# Editing a minibinder against a Lactobacillales flavodoxin

A tyrosine on one of the target's strands marks this site, with polar loops around it and a leucine-rich helix nearby. The target is a flavodoxin from Lactobacillales, and the binder has 65 residues, with three helices and a loop joining the last two. All structures and outcomes here are model predictions, untested by experiment.

Target sequence: MNNIAVVYQTHYGTTLKYAEWIAESLDADLLNRKKVSVSDLSQYDMIIYGGGLYAGSILGVDLVSKSKFKHLVIFTVGLADPKIMNYSEIMAKGFPNQAYQPNQVYHFRGGIDYQKLSFLHRGLMALLKKTVEKKSDSEMSAEGKAILETNGEKVDFTDKKMISPLISYVKNVKL

Starting binder: MTREEFDDLLRRAMALVDRSPHATEVLHRFALDYIAAAVSGDGSPEFNAEAERRFAEIMAELEAQ

Structure prediction before any mutation:
């Protein structure tokens, strides 16, 4: 039996939902990125790291981008539809060293629940919407357009079926 | 930052957006970056405190212009 860790960065949010589903499906350890070091990960045959997308980057990915692991799988979670978004720049930024590339990468769609968020979040969403009234569609990123589709309401595009290719890969890969 | 301090800062930011294209661009980028983090679930108290400090800093810079 392979010794697998699913590593995530967040207390709340849809990245954790995907990490939990994956860890349960694979009977893997579920580890919080903020509570582990690279040395803690050396015991595993496979590392599955999940990070949310923020400002064109994968949150916390430096934990796994600067060392060689026996097998490294990456998944990202963002609000934009993975079928239309281009991830090449995000991946190049997250893994700039050719010696430390992931073996597989998956991109999942997440969600947001504004009711669980602070007055800061709700107020800044209102500010964002006001600034958008001053911009044309051509001036907006795909991430920005996806956020505005929420209109400050609960949106959950998470889909457990999206993990199936990752699960199938892990179960069939020879380590 | 208190709720009342934030509400005042937000009101002033909204007013700047009404009259300054430059302020609109700066505040758009700041707000977008903060909201995008919520999709990842990275809304820790430490992250929010830093966002509050950055918001106040941005507003001081914009209002000095």
């Amino acid at each position: 039996m392979n010794n697998i860790a699913v590593v995530y960065q967040t207390h709340y949010g849809t990245t954790l939902k995907y990490a939990e589903w994956i860890a349960e499906s694979l009977d893997a350890d579920l580890l919080n990125r903020k509570k582990v070091s690279v040395s803690d990960l050396s015991q595993y045959d496979m590392i599955i790291y999940g990070g949310g997308l923020y400002a064109g980057s994968i949150l916390g990915v430096d934990l796994v981008s600067k060392s060689k692991f026996k097998h490294l799988v990456i998944f990202t979670v963002g609000l934009a539809d993975p079928k239309i978004m281009n991830y090449s720049e995000i991946m190049a930024k997250g893994f700039p060293n050719q010696a430390y590339q992931p073996n597989q990468v998956y991109h999942f769609r997440g969600g947001i629940d504004y009711q669980k968020l602070s007055f800061l979040h709700r107020g800044l969403m209102a500010l964002l919407k006001k600034t958008v009234e001053k911009k044309s569609d051509s001036e907006m990123s795909a991430e920005g357009k996806a956020i505005l589709e929420t209109n400050g309401e609960k949106v959950d595009f998470t889909d457990k079926k999206m993990i199936s290719p990752l699960i199938s890969y892990v179960k069939n890969v020879k380590l | 930052m208190t709720r009342e301090e934030f509400d005042d800062l937000l009101r002033r930011a909204m007013a700047l957006v009404d009259r300054s294209p430059h302020a609109t661009e700066v505040l758009h980028r700041f707000a977008l970056d903060y909201i995008a983090a919520a999709v990842s679930g990275d809304g820790s108290p430490e992250f929010n405190a830093e966002a509050e400090r950055r918001f106040a800093e941005i507003m001081a810079e914009l209002e000095a212009q």

At the start, the binder's helices lie against the target's F119, L120, L124, L127 and L128, while its loop reaches the tyrosine, Y54, and the target's T10, T14 and T15.

## L27->I and Y34->F

The L27->I, Y34->F mutant is predicted to bind much like the starting design. In helix 2, I27 keeps leucine's contact with target L127 and adds T131. F34 covers target L120, H121 and L124 just as tyrosine does, suggesting that the hydroxyl matters little here. Neither edit is kept.

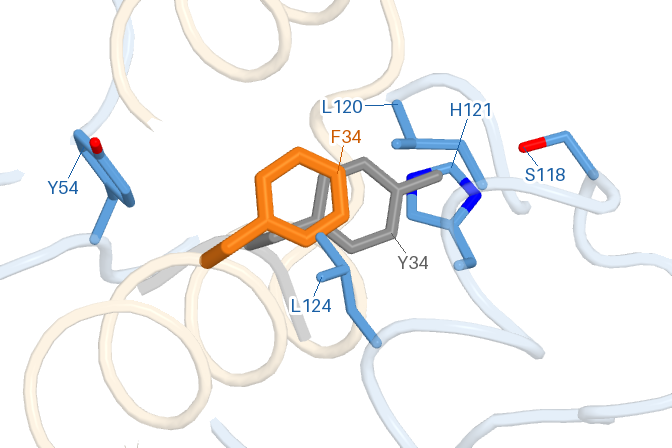
Y34->F near target L120, H121 and L124, with the old side chain gray, the new one orange and target residues blue. The close-ups each come from a single predicted structure, whose polar contacts are dashed; the discussion ignores those that don't recur across predictions.

## M14->I, D18->W, Y34->K and A36->V

Here is the call for M14->I, D18->W, Y34->K and A36->V: predicted binding is down. No reliable pose emerges, so the new contacts are unknown. The edits remove helix 1's salt bridge from D18 to target K130, shorten its contact residue M14, put a charge where Y34 meets leucines, and enlarge the loop's A36. Any could contribute.

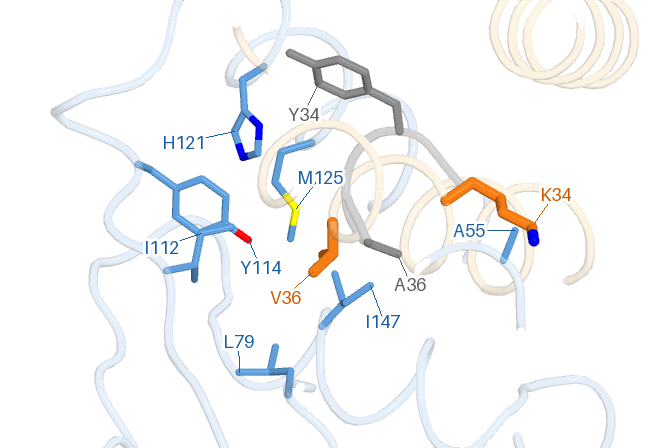
Y34->K and A36->V, laid onto the earlier pose, near target H121, M125 and I147.

## A13->N, D18->E, A37->E and E52->I

With A13->N, D18->E, A37->E and E52->I, the binder is expected to lose affinity. In helix 1, E18 pairs with target K134 as well as K130, but N13 only grazes target L127. The loop's E37 still meets target Y54, and helix 3's I52 still meets target L120. Polar groups beside greasy surfaces may outweigh the added salt bridge.

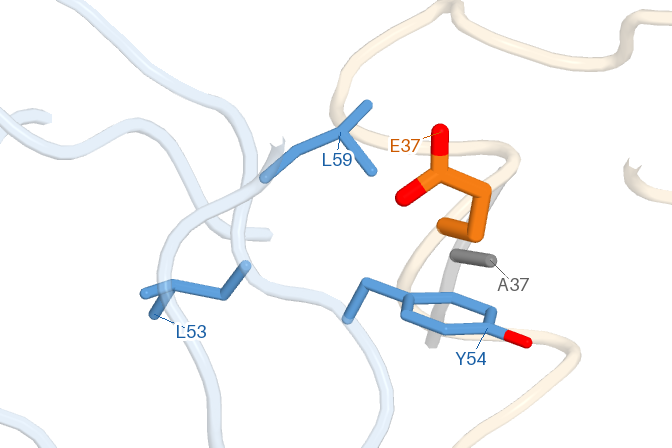
A37->E near target L53, Y54 and L59.

## R3->Q, I35->G, S44->T and N48->D

The R3->Q, I35->G, S44->T, N48->D mutant is a stronger predicted binder than the starting design. Helix 3's D48 keeps target L120 and gains a hydrogen bond to H121, a good partner for a carboxylate. G35 gives up isoleucine's packing on target H121, M125 and I147, perhaps letting the loop settle differently. Helix 1's Q3 stays on target F119, and the loop's T44 has no lasting contact. Credit cannot be divided, and all four edits carry forward.

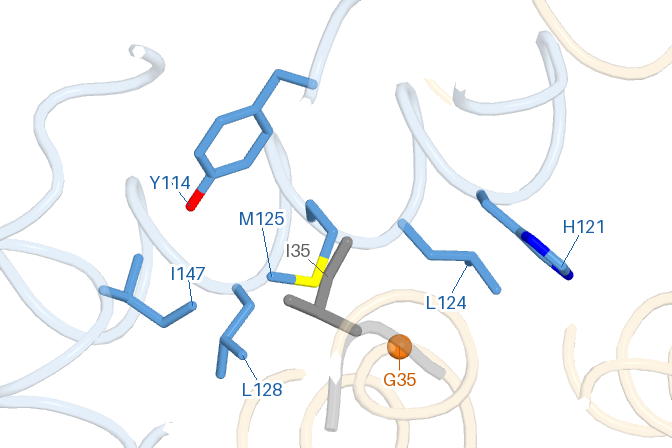
I35->G near target H121, M125 and I147.

## L27->Y, L32->F, E52->S and F55->Y

For L27->Y, L32->F, E52->S and F55->Y, computed binding falls below the best design so far. In helix 2, Y27 holds target L127, but F32 loses L128. In helix 3, S52 and Y55 all but let go of target L120 and L127, respectively. Thinner coverage of these leucines is a plausible cause.

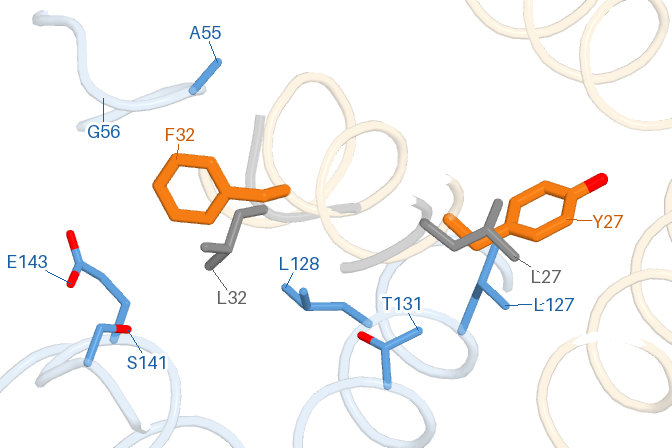
L32->F and L27->Y near target L127, L128 and E143.

## A31->F and Y34->W

The A31->F, Y34->W mutant suffers a large loss of predicted affinity. Helix 2's A31 sits against target L127 and L128, whereas F31 meets L124, M125 and L128. Binder Y34 by now only brushes target L124, and W34 finds no stable partner. The larger rings may keep the helices from seating closely.

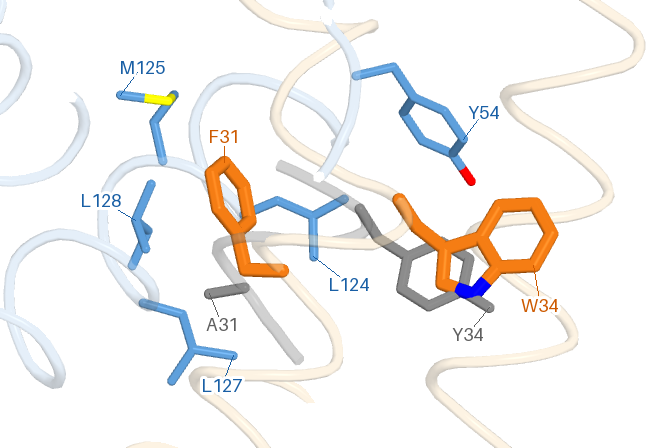
A31->F and Y34->W near target L124, M125, L127 and L128.

## L10->F and E52->I

The L10->F, E52->I mutant is predicted to be far weaker than the best design so far. Helix 1's F10 extends from target G123 onto A126 and L127, while I52 keeps target L120. These contacts do not explain the drop, and more hydrophobic contact evidently need not help.

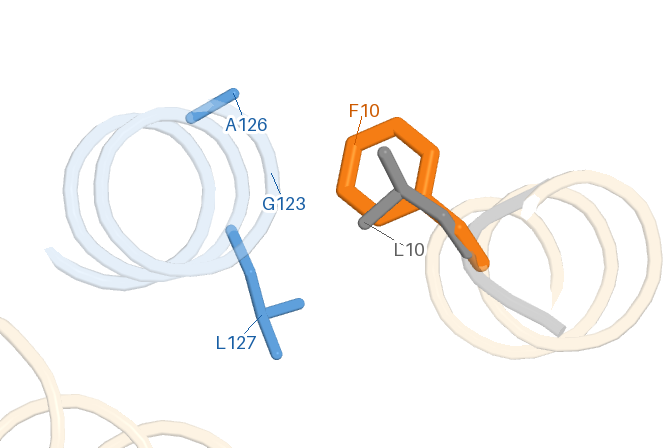
L10->F near target G123, A126 and L127.

## A31->E and Y34->F

The call for A31->E with Y34->F is that modelled binding is down. E31 hydrogen-bonds to target T131 and the L128 backbone, and F34 meets target A55. However, binder L27 and L32 lose target L127 and L128, respectively. Both replacements of A31 accompany losses, suggesting that this spot suits a small side chain, though position 34 changes each time too.

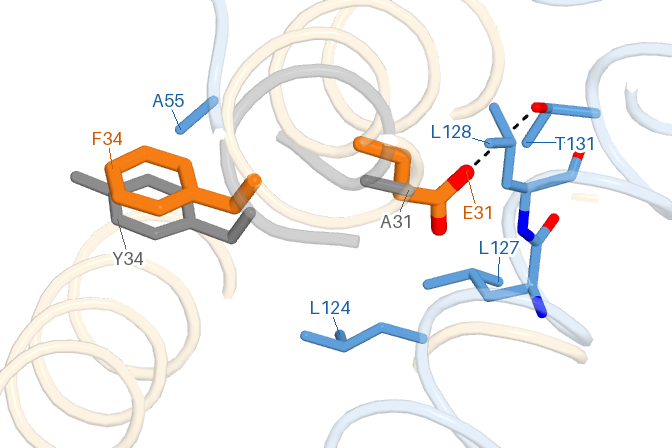
A31->E and Y34->F near target A55, L127, L128 and T131.

## D42->T and F47->R

The D42->T, F47->R mutant roughly keeps its predicted affinity. In the loop, T42 trades target T10 and L59 for H11. Helix 3's R47 replaces phenylalanine on target Y54, plausibly because arginine's flat end can also lie against a ring. The best design so far is unchanged.

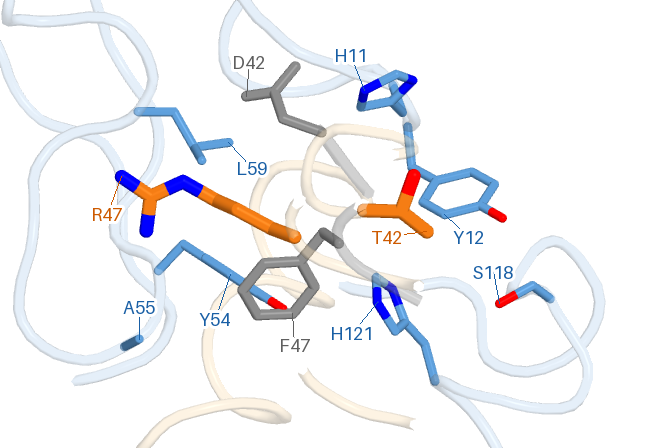
D42->T and F47->R near target H11, Y54 and L59.

## L27->E and A37->V

The L27->E, A37->V mutant is a weaker predicted binder than the best design so far. The pose shifts: E27 leaves target L127 for a salt bridge with K135 and hydrogen bonds to S141 and the G144 backbone. V37 adds target L117 to Y54. Binder T24 and H28 both lose target T131, so the new bonds may come at the expense of helix 2's seating.

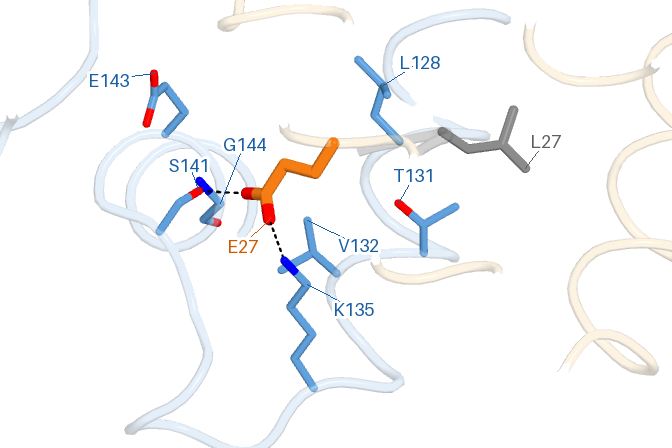
L27->E, with the old binder laid onto the new pose, near target V132, K135, S141 and G144.

## A37->G and G43->E

For the loop edits A37->G and G43->E, predicted binding is up. Where G43 offers almost nothing, E43 makes a salt bridge with target K34 and a hydrogen bond to H11. G37 withdraws from target Y54, while binder T44 moves onto that ring and binder F47 gains target L59. The charge pairing and the extra room could both help, and both edits carry forward.

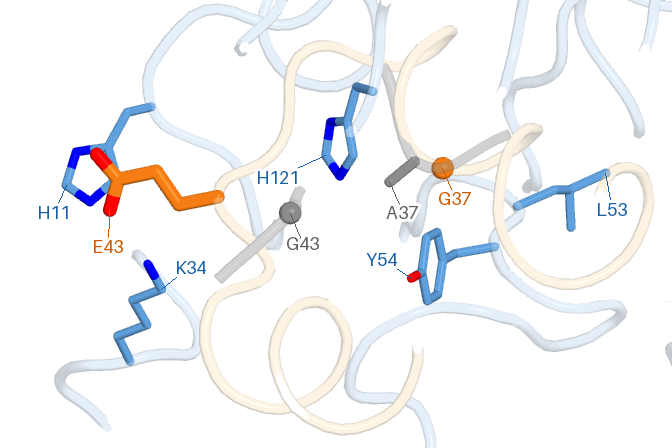
A37->G and G43->E near target H11, K34 and Y54.

## E43->D and E52->D

With E43->D and E52->D, expected affinity holds about level. The shorter D43 keeps the salt bridge to target K34 but loses H11, and D52 scarcely reaches target L120. This suggests that the charge at 43 matters more than its reach. Neither edit is kept.

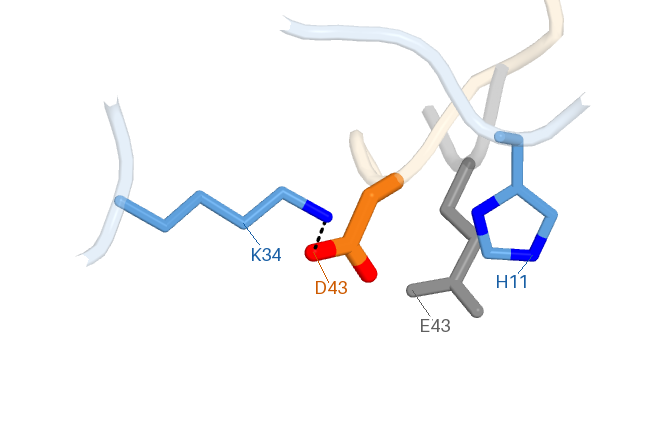
E43->D near target H11 and K34.

## A38->Q and E52->N

The A38->Q, E52->N mutant is predicted to be weaker than the best design so far. The loop's Q38 leaves target H121 for L53, bonding backbone to backbone, and binder V39 and T44 lose target L79 and Y54, respectively. N52 hardly meets target L120, but the same is true of the tolerated D52, so the rearranged loop is the likelier cause.

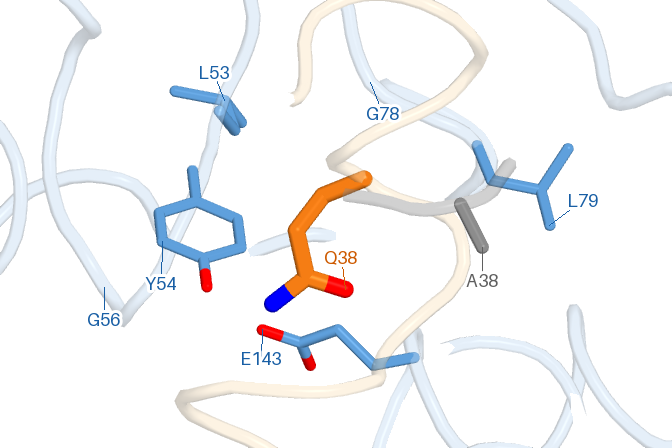
A38->Q, with the old binder laid onto the new pose, near target L53, Y54 and L79.

## D33->L and A38->F

The call for D33->L and A38->F is that computed binding rises. Near the end of helix 2, L33 keeps aspartate's backbone hydrogen bond with target A55 and adds packing against it. Alanine at 38 meets only target H121, whereas F38 reaches Y54 and L117 too. Both edits plausibly bury more nonpolar surface around the target's tyrosine, and both carry forward.

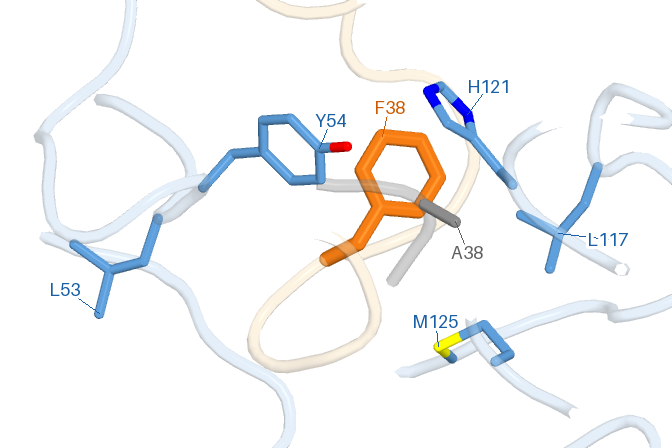
A38->F near target Y54, L117 and H121.

## Q3->R and D42->N

The Q3->R, D42->N mutant loses a great deal of predicted affinity. R3 rests on target F119, as glutamine does. N42 keeps target L59 but lacks aspartate's hydrogen bond to T15. Binder L33 and Y34 also lose their backbone bonds to target A55 and Y54, suggesting a disturbance that spreads beyond the loop.

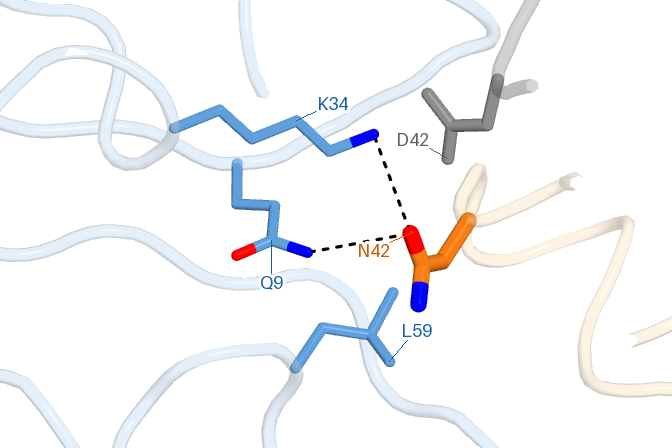
D42->N, with the old binder laid onto the new pose, near target Q9, K34 and L59.

## D42->N and A51->M

The D42->N, A51->M mutant is a much weaker predicted binder than the best design so far. Helix 3's M51 reaches target L120 and L124, which alanine largely misses. N42 again lacks the bond to target T15, and the same backbone bonds disappear. The repeat points to D42->N without isolating it. Since T42 is tolerated in an earlier design, aspartate may matter specifically in this loop arrangement.

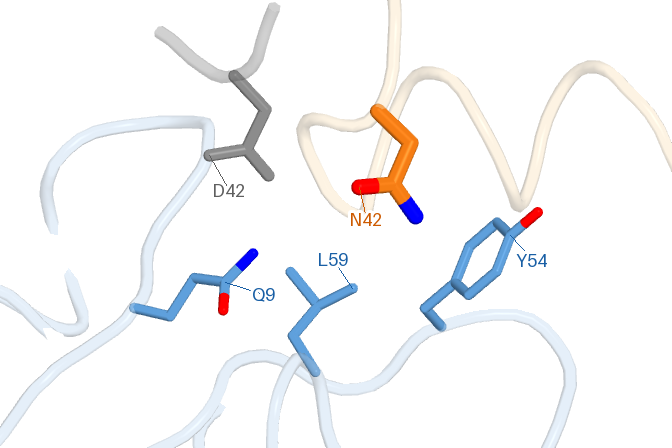
D42->N, with the old binder laid onto the new pose, near target Q9, Y54 and L59.

## Q3->R and T24->V

For Q3->R with T24->V, modelled binding is down. R3 again stays on target F119. In helix 2, V24 keeps target K134 but loses T131, and binder F30 loses target L127. Threonine's hydroxyl may suit this polar edge, although the arginine could also contribute.

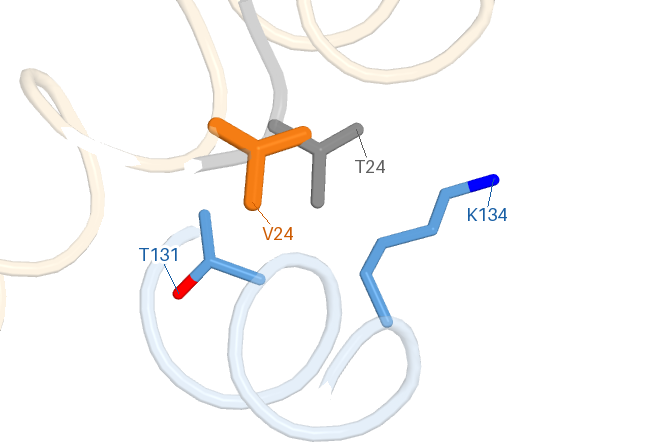
T24->V near target T131 and K134.

## L33->D and A36->E

The L33->D, A36->E mutant is expected to lose affinity. D33 keeps the backbone bond to target A55 but not the packing. In the loop, E36 bonds to the target's G56 backbone yet brings its negative charge close to target E143, and binder F38 loses target L117. Repulsion and lost packing are both plausible costs.

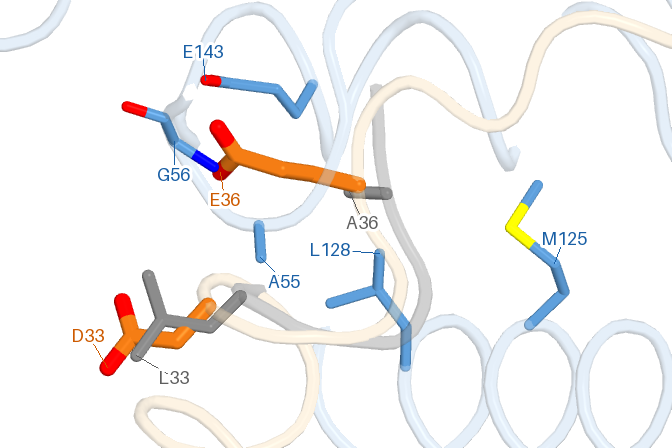
L33->D and A36->E near target A55, G56 and E143.

## What this target wants

The best design overall is the D33->L, A38->F mutant, which also carries R3->Q, I35->G, A37->G, G43->E, S44->T and N48->D. Its modelled interface is confident, and its predicted binding is far better than the starting design's.

Final binder: MTQEEFDDLLRRAMALVDRSPHATEVLHRFALLYGAGFVSGDETPEFDAEAERRFAEIMAELEAQ

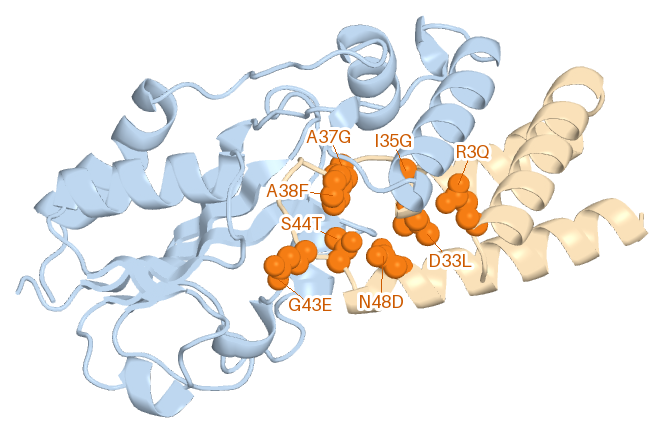
The whole final complex, with the target pale blue, the binder pale orange and side chains that differ from the start as orange spheres.

Because the edits come in groups, each preference is an inference. Along the target's leucine-rich helix, the predictions favor nonpolar side chains that fit closely: binder F6, L10, M14, F30, L32 and F55, with a small alanine at 31. At the polar edge, they favor keeping binder D18 and E25 against target K130 and K135, and binder T24 and H28 against target T131.

Around target Y54 and A55, they favor a leucine at binder position 33, an aromatic ring at 38, glycines at 35 and 37, and intact backbone hydrogen bonds from 33 and 34. Acidic side chains suit the polar partners: aspartate at 42 for target T15, either acid at 43 for target K34, and aspartate at 48 for target H121.

The predictions argue against larger rings at binder positions 10 and 31, acids at 27 and 31, asparagine at 42, and a negative charge beside target E143. They also argue against new contacts that come at the cost of the existing fit.